# Substitutions in an antibody Fv modelled against a BrnT family toxin

The starting design was an antibody Fv that sat against a bacterial BrnT family toxin using heavy-chain CDR-H2 and CDR-H3 and light-chain CDR-L1 and CDR-L3. All structures and outcomes here came from computed predictions, not from measurements.

Target sequence: MWDWDEEKRRSNLAKHGVDFAAIEDFEWSSALIRTDARRDYSELREAALGLIGPRVHFVAFTRRSGRIRIICLRKANGREEKLWIAERGS

Starting design: VH: EVQLVQSGAEVKKPGESLKISCKGSGYNFTDYAIGWVRQMPGKGLEWMGMIVPFYDYTYYSEKFKVQVTISADKSISTAYLQWSSLKASDTAMYYCARTERRRRIRKEYWGQGTLVTVSS VL: DIVMTQTPLSLSVTPGQPASISCRSSQSLENPLGVDLLHWYLQKPGQSPQLLIYEASKRASGVPDRFSGSGSGTDFTLKISRVEAEDVGVYYCMQDFQLPKTFGQGTKVEIK

A model of the two together, with the target as the first chain:
Amino acid sequence: MWDWDEEKRRSNLAKHGVDFAAIEDFEWSSALIRTDARRDYSELREAALGLIGPRVHFVAFTRRSGRIRIICLRKANGREEKLWIAERGS
Amino acid sequence: EVQLVQSGAEVKKPGESLKISCKGSGYNFTDYAIGWVRQMPGKGLEWMGMIVPFYDYTYYSEKFKVQVTISADKSISTAYLQWSSLKASDTAMYYCARTERRRRIRKEYWGQGTLVTVSS
Amino acid sequence: DIVMTQTPLSLSVTPGQPASISCRSSQSLENPLGVDLLHWYLQKPGQSPQLLIYEASKRASGVPDRFSGSGSGTDFTLKISRVEAEDVGVYYCMQDFQLPKTFGQGTKVEIK
């Protein structure tokens, strides 16, 4: 179960050219996942690098009341692509 | 239509090299990873590893990491599985496979398999 | 590596009767989206494996509704409500939660 803020979806689409719905195609098996503990009072933020189609993407999300909330979804930059290849690579 | 067509059966002796192929058609080859699966005679399926052609990135299951090389030639939409020195224990059926995810629907395409027999 | 354990390893079923296959994983297969990355395959004699059920409970395209999947986390079940002759073969579960992907040992289903 996951959701998003509709305003953030539109903003993310305008800024990054990626619809949050694309998370359904994210390859979790080969993903690099990092937990980024925030000081806010209710949520851990997590980030992942993983494939959507041919390209590595960055996703940021939180867990809230048994649900996952998508915060950002975009193509990975060159540094993130190199990290994904190095950490998952041959 | 999407197809994965593998090279034909091979009969080899220990110590020989071998390169088998998996040609993808009906789709943009660089858009999807190709996985390789081994099935020894009378045994179950074993996932060997994969290649992501877009990045020329390979991942190997630890069991197979030093035993085989996975590669691809994007210009002819073909993935390869290769041994530099075959052993009798390499006797098996080898499948290539591709997974497609779109709008929560999973489809898989499997090659027909390549039987490799290694005997002295 | 995630170990996938199938039971039973063999079934002999009277035509028209139900069949049930269990698959257990050594750790949870639930991804961050709450989806169980557990898939079921059938390998008919002399054929390549074919996807039957994905994400624990979703039927693949063209798969008859007599096939159903259930379970979550570490405990999954494939059921065939009425076994037909064309259902003979070896059934495998496979986890797609982390690399390397791993299969169960297989369950051979045959008609008696």

Numbering is sequential along each chain, not by an antibody scheme. Heavy-chain Phe54, Tyr55 and Tyr57 lay across target Pro54, Arg55 and Val56 and the helix carrying Glu81 to Arg88. The CDR-H3 arginines faced acidic target residues Glu24, Asp25 and Glu27. CDR-L1 gathered around target Trp28, and CDR-L3 ran beside target Ser29.

Each candidate was compared with the parent sequence, meaning the best design up to that point.

## Heavy-chain Tyr57 to Phe

With heavy-chain Tyr57 changed to Phe, predicted association was favored over the parent sequence. The tyrosine had rested on target Trp84 and Arg88, hydrogen-bonding to the Arg88 backbone. Phenylalanine gave up that bond but extended the packing to target Ile85 and Gly89, while heavy-chain Lys65 reached target Ser90. Without its hydroxyl, the ring probably settled better against the helix. This substitution was carried forward.

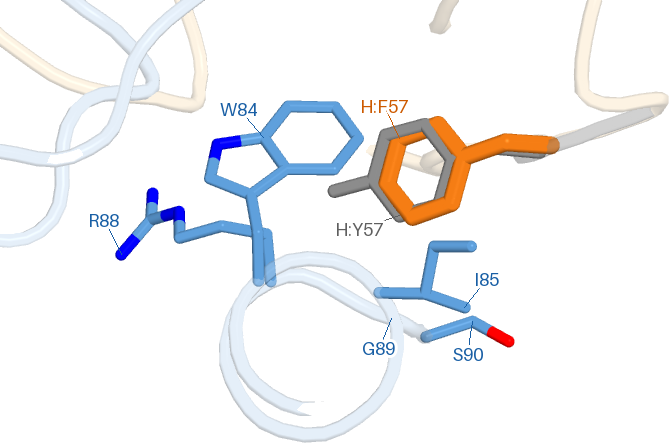
Heavy-chain Tyr57 to Phe, with the old side chain gray, the new one orange, and target Trp84, Ile85, Arg88, Gly89 and Ser90 blue. Here and below, any dashes link polar atoms that lie close in one sampled model; the text follows the consensus of the predictions, so the two can differ.

## Heavy-chain Phe54 to Tyr

The takeaway for heavy-chain Phe54 to Tyr was that modelled binding held steady. Either ring lay against target Pro54 and Arg55, and the hydroxyl found no partner. Elsewhere, light-chain Leu99 lost its backbone hydrogen bond with target Ser29. Phe54 stayed.

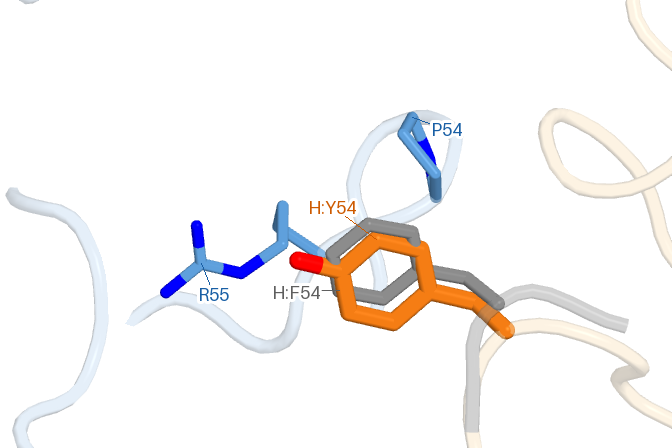
Heavy-chain Phe54 to Tyr beside target Pro54 and Arg55.

## Heavy-chain Tyr55 to Trp

After heavy-chain Tyr55 to Trp, predicted affinity was lower. Tyrosine had fitted among target Leu51, Arg55, Val56, Glu81 and Ile85, hydrogen-bonding to Glu81 and the Val56 backbone. The variant could not be placed reliably, so its contacts were unknown. A bulkier ring with no hydroxyl plausibly suited neither the space nor its polar groups, and Tyr55 was kept.

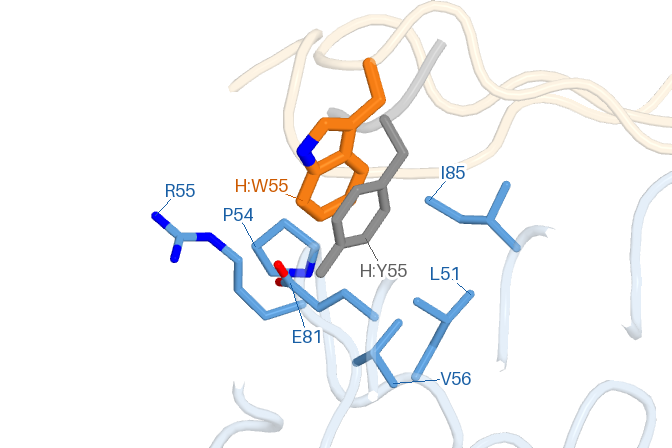
Heavy-chain Tyr55 to Trp, overlaid on the parent's pose, among target Leu51, Arg55, Val56, Glu81 and Ile85.

## Light-chain Phe97 to Glu

For the candidate carrying light-chain Phe97 to Glu, computed association was on par with the parent sequence. Both side chains only grazed target Trp28 and Ser29 from CDR-L3, which may explain why such different chemistry mattered so little. Heavy-chain Arg104 gained a backbone hydrogen bond to target Asp25, but the substitution was not retained.

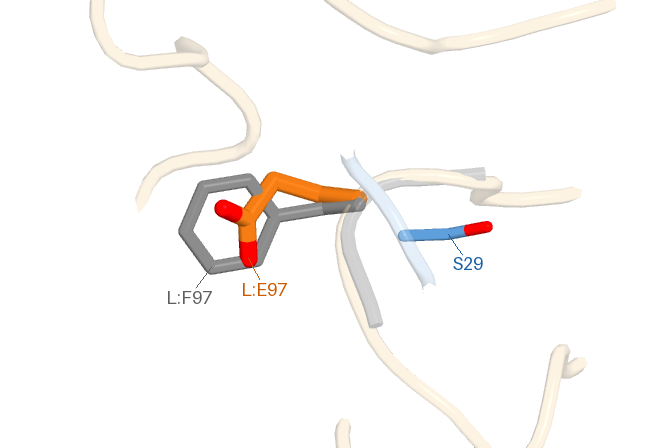
Light-chain Phe97 to Glu near target Ser29.

## Heavy-chain Asp31 to Ile and light-chain Leu99 to Gly

When heavy-chain Asp31 to Ile came with light-chain Leu99 to Gly, predicted binding deteriorated. In CDR-H1, the aspartate had hardly reached target Gly53 and Pro54, whereas isoleucine leaned on Pro54. Glycine preserved the backbone hydrogen bond with target Ser29 but lost leucine's packing against Ser29 and Ser30. Either substitution could have been responsible, and both were dropped.

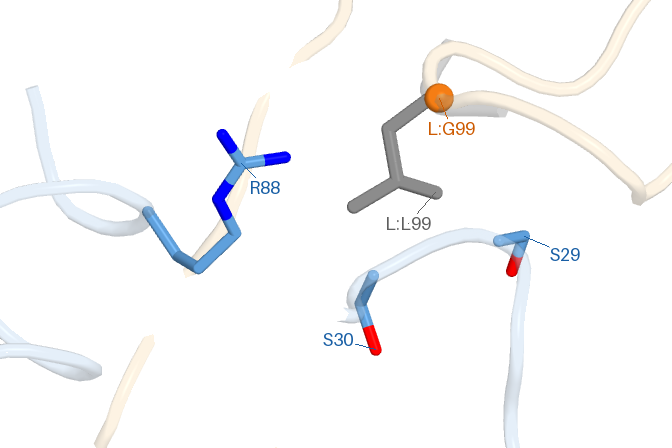
Light-chain Leu99 to Gly with target Ser29, Ser30 and Arg88.

## Light-chain Gln98 to Leu

After light-chain Gln98 to Leu, expected affinity was about the same. This CDR-L3 residue only brushed target Ser29 in either form, so the hydrophobic side chain apparently had little to bury itself against. The parent sequence stood.

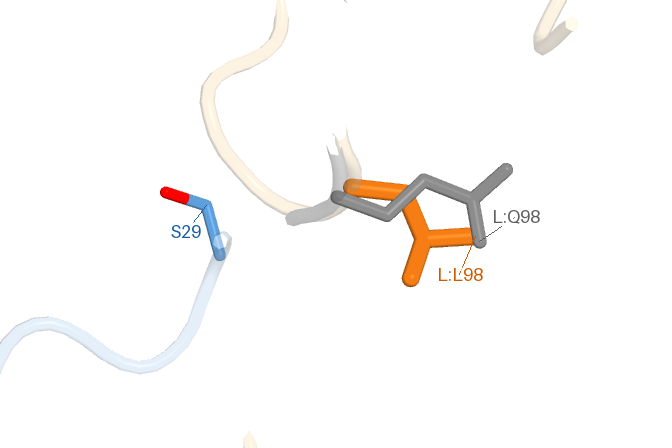
Light-chain Gln98 to Leu near target Ser29.

## Heavy-chain Phe54 to Arg

With heavy-chain Phe54 changed to Arg, modelled association was strongly disfavored relative to the parent sequence. Phenylalanine had covered target Pro54 and Arg55, but no dependable pose emerged for the variant. Repulsion from target Arg55 was a reasonable, though unconfirmed, explanation. The substitution was discarded.

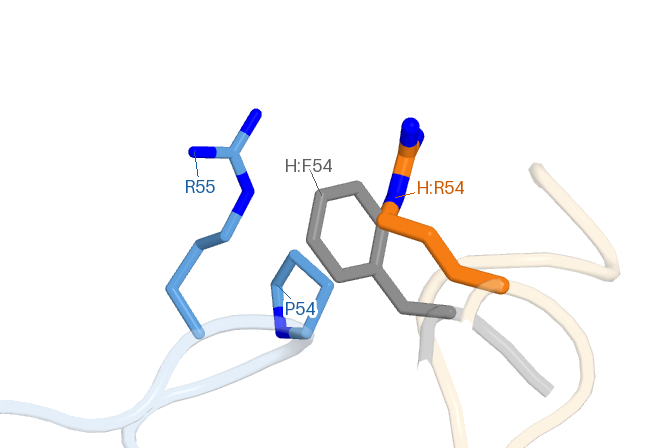
Heavy-chain Phe54 to Arg, overlaid on the parent's pose, beside target Pro54 and Arg55.

## Heavy-chain Phe54 to Glu and Arg101 to Asn

The upshot of heavy-chain Phe54 to Glu plus Arg101 to Asn was that predicted binding held steady. Glutamate lay against target Pro54 and Arg55, as the ring had. In CDR-H3, arginine had pressed against target Asp25, while asparagine merely skimmed Glu24 and Asp25.

This fitted the idea that target Arg55 tolerated a negative neighbor better than a positive one, although the two substitutions might have offset each other. Neither was kept.

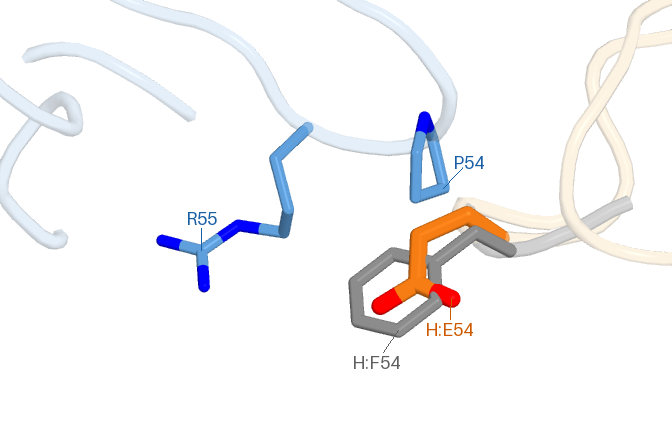
Heavy-chain Phe54 to Glu beside target Pro54 and Arg55.

## Light-chain Leu33 to Phe and Phe97 to Ile

After light-chain Leu33 to Phe and Phe97 to Ile, computed affinity was higher. In CDR-L1, leucine had touched target Trp2, Ile23 and Trp28. Phenylalanine kept those and added Phe61, Ile68 and Ile70, covering more of this hydrophobic patch. Light-chain position 97 remained at the fringe of target Trp28 and Ser29, and heavy-chain Lys65 lost a hydrogen bond to the target Ser90 backbone.

The contacts suggested Phe33 as the likelier contributor, but it was never tested alone. Both substitutions entered the parent sequence.

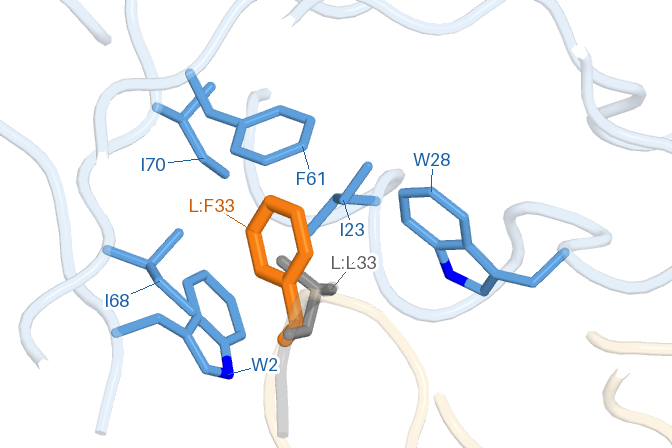
Light-chain Leu33 to Phe among target Trp2, Ile23, Trp28, Phe61, Ile68 and Ile70.

## Heavy-chain Arg104 to Gly

For the candidate carrying heavy-chain Arg104 to Gly, predicted association was favored over the parent sequence. Arginine had packed against target Glu24 and formed a salt bridge with it. Glycine instead made a backbone hydrogen bond to target Asp25, and heavy-chain Arg101 gained packing against target Glu27.

A surface salt bridge often yields little once the costs of shedding water and immobilizing a long side chain are paid, and glycine may have let CDR-H3 sit more comfortably. It was carried forward.

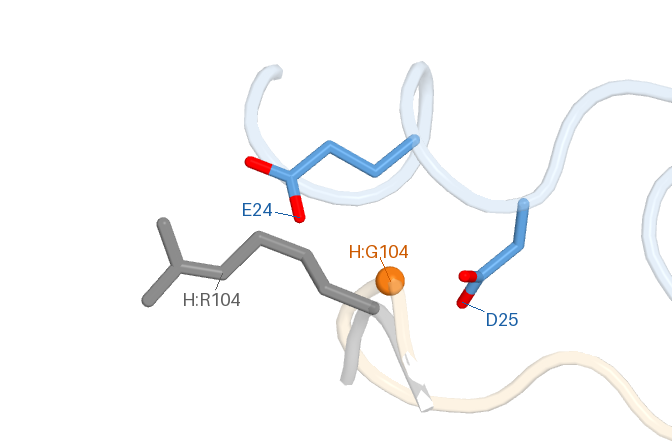
Heavy-chain Arg104 to Gly beside target Glu24 and Asp25.

## Heavy-chain Asp31 to Tyr

For heavy-chain Asp31 to Tyr, the takeaway was that modelled binding held steady. Tyrosine rested on target Pro54, which aspartate had scarcely reached. Heavy-chain Val52 picked up target Leu51 and the light-chain Pro32 backbone hydrogen-bonded to target Arg63, while heavy-chain Arg101 lost its packing against target Glu27. The extra contacts brought no net advantage, so Asp31 stayed.

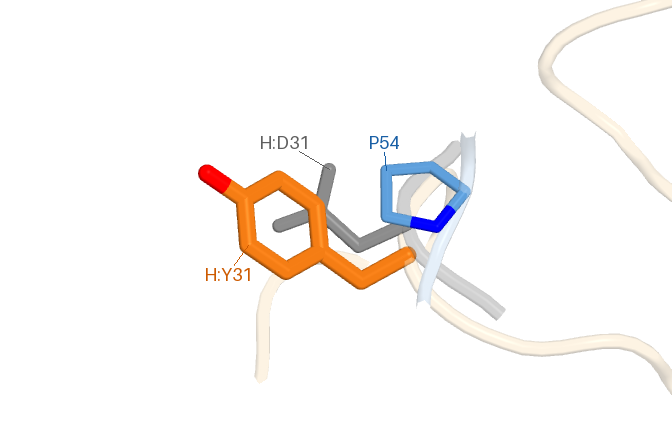
Heavy-chain Asp31 to Tyr near target Pro54.

## Light-chain Ile97 to Val

After light-chain Ile97 to Val, predicted affinity was essentially unchanged. Both residues made only glancing contact with target Trp28 and Ser29. Elsewhere, heavy-chain Val52 met target Leu51, light-chain Pro32 engaged target Ile33 and Arg63, and heavy-chain Arg101 no longer packed against target Glu27. Position 97 again looked permissive, and Ile97 remained.

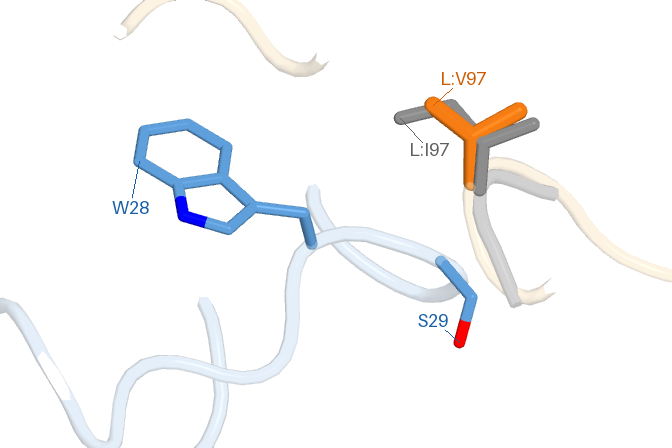
Light-chain Ile97 to Val near target Trp28 and Ser29.

## Heavy-chain Tyr55 to Lys

With heavy-chain Tyr55 changed to Lys, computed association was disfavored relative to the parent sequence. Lysine formed a salt bridge with target Glu81, but lost tyrosine's packing against target Arg55, Val56 and Ile85 and its bond to the Val56 backbone. Heavy-chain Phe57 also slipped off target Ile85.

New contacts from heavy-chain Asp31 to target Pro54 and heavy-chain Thr58 to target Ser90 did not compensate. A charge pair seemed a poor replacement for a ring that both packed and hydrogen-bonded, and Tyr55 stayed.

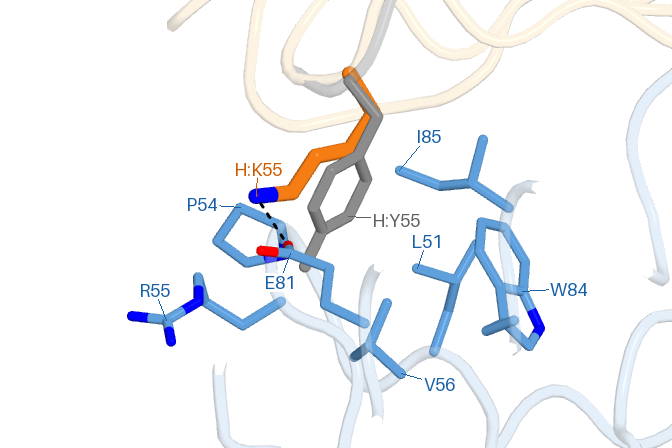
Heavy-chain Tyr55 to Lys among target Arg55, Val56, Glu81 and Ile85.

## Heavy-chain Asp31 to Leu

The result for heavy-chain Asp31 to Leu was that predicted binding deteriorated. Leucine turned a marginal contact with target Pro54 into real packing, while heavy-chain Arg101 lost its packing against target Glu27. Tyrosine had done both without a net penalty, so these contacts did not explain the decline. Leucine was not adopted.

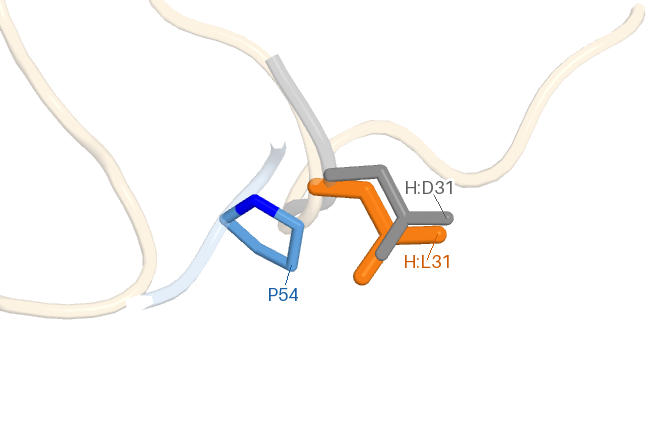
Heavy-chain Asp31 to Leu near target Pro54.

## Heavy-chain Tyr55 to Phe

After heavy-chain Tyr55 to Phe, modelled affinity was far lower. The ring still touched target Val56, Glu81 and Ile85, but both hydrogen bonds and the contact with target Arg55 disappeared. Heavy-chain Phe57 and Arg101 lost packing against target Ile85 and Glu27, respectively. New backbone hydrogen bonds from heavy-chain Thr58 to target Ser90 and light-chain Pro32 to target Arg63 did not make up the difference.

Removing the hydroxyl probably left target polar groups unsatisfied beside a nonpolar ring, whereas lysine had at least offered Glu81 a partner. The same substitution had helped at heavy-chain position 57, so each hydroxyl had to be judged in its own surroundings. Tyr55 was retained.

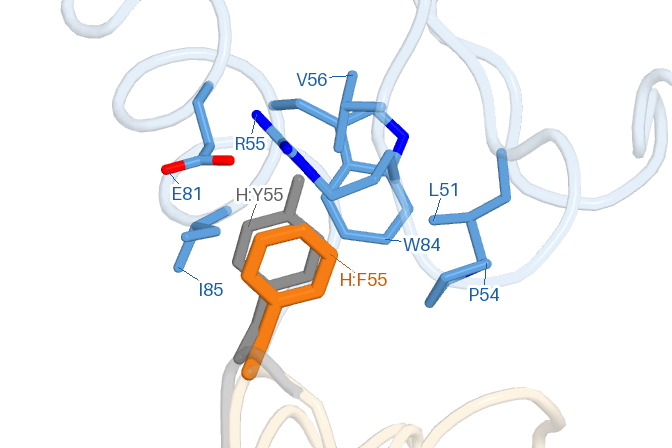
Heavy-chain Tyr55 to Phe among target Arg55, Val56, Glu81 and Ile85.

## The resulting design and what the predictions favored

The best design combined heavy-chain Tyr57 to Phe and Arg104 to Gly with light-chain Leu33 to Phe and Phe97 to Ile. Its predicted binding was far better than the starting design's, and its interface was modelled with confidence.

Final design: VH: EVQLVQSGAEVKKPGESLKISCKGSGYNFTDYAIGWVRQMPGKGLEWMGMIVPFYDFTYYSEKFKVQVTISADKSISTAYLQWSSLKASDTAMYYCARTERRRGIRKEYWGQGTLVTVSS VL: DIVMTQTPLSLSVTPGQPASISCRSSQSLENPFGVDLLHWYLQKPGQSPQLLIYEASKRASGVPDRFSGSGSGTDFTLKISRVEAEDVGVYYCMQDIQLPKTFGQGTKVEIK

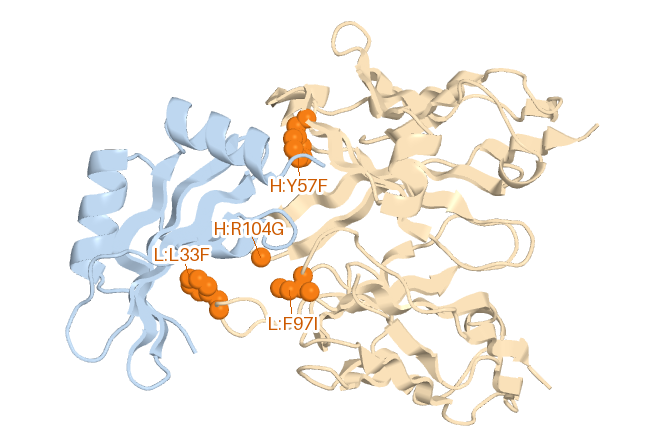
The whole final complex, with the target pale blue, the binder pale orange and the side chains that differ from the start as orange spheres.

In the heavy chain, the predictions favored an aromatic CDR-H2: Tyr55 hydrogen-bonding to target Val56 and Glu81, Phe57 against the helix at target Trp84 and Ile85, and Phe54, a more tolerant position, over target Pro54 and Arg55. At the acidic patch, they favored heavy-chain Gly104, whose backbone joined that of Arg103 in bonding to target Asp25, while heavy-chain Arg101 paired with target Glu27.

In the light chain, the favored design put Phe33 on the hydrophobic patch around target Trp28 and kept Leu99 against target Ser29 and Ser30, though neither position was varied alone. Light-chain positions 97 and 98 tolerated quite different side chains.

The predictions argued against leucine at heavy-chain position 31, strongly against arginine at heavy-chain position 54, and against every replacement tried for heavy-chain Tyr55, which appeared to need both its ring and its hydroxyl.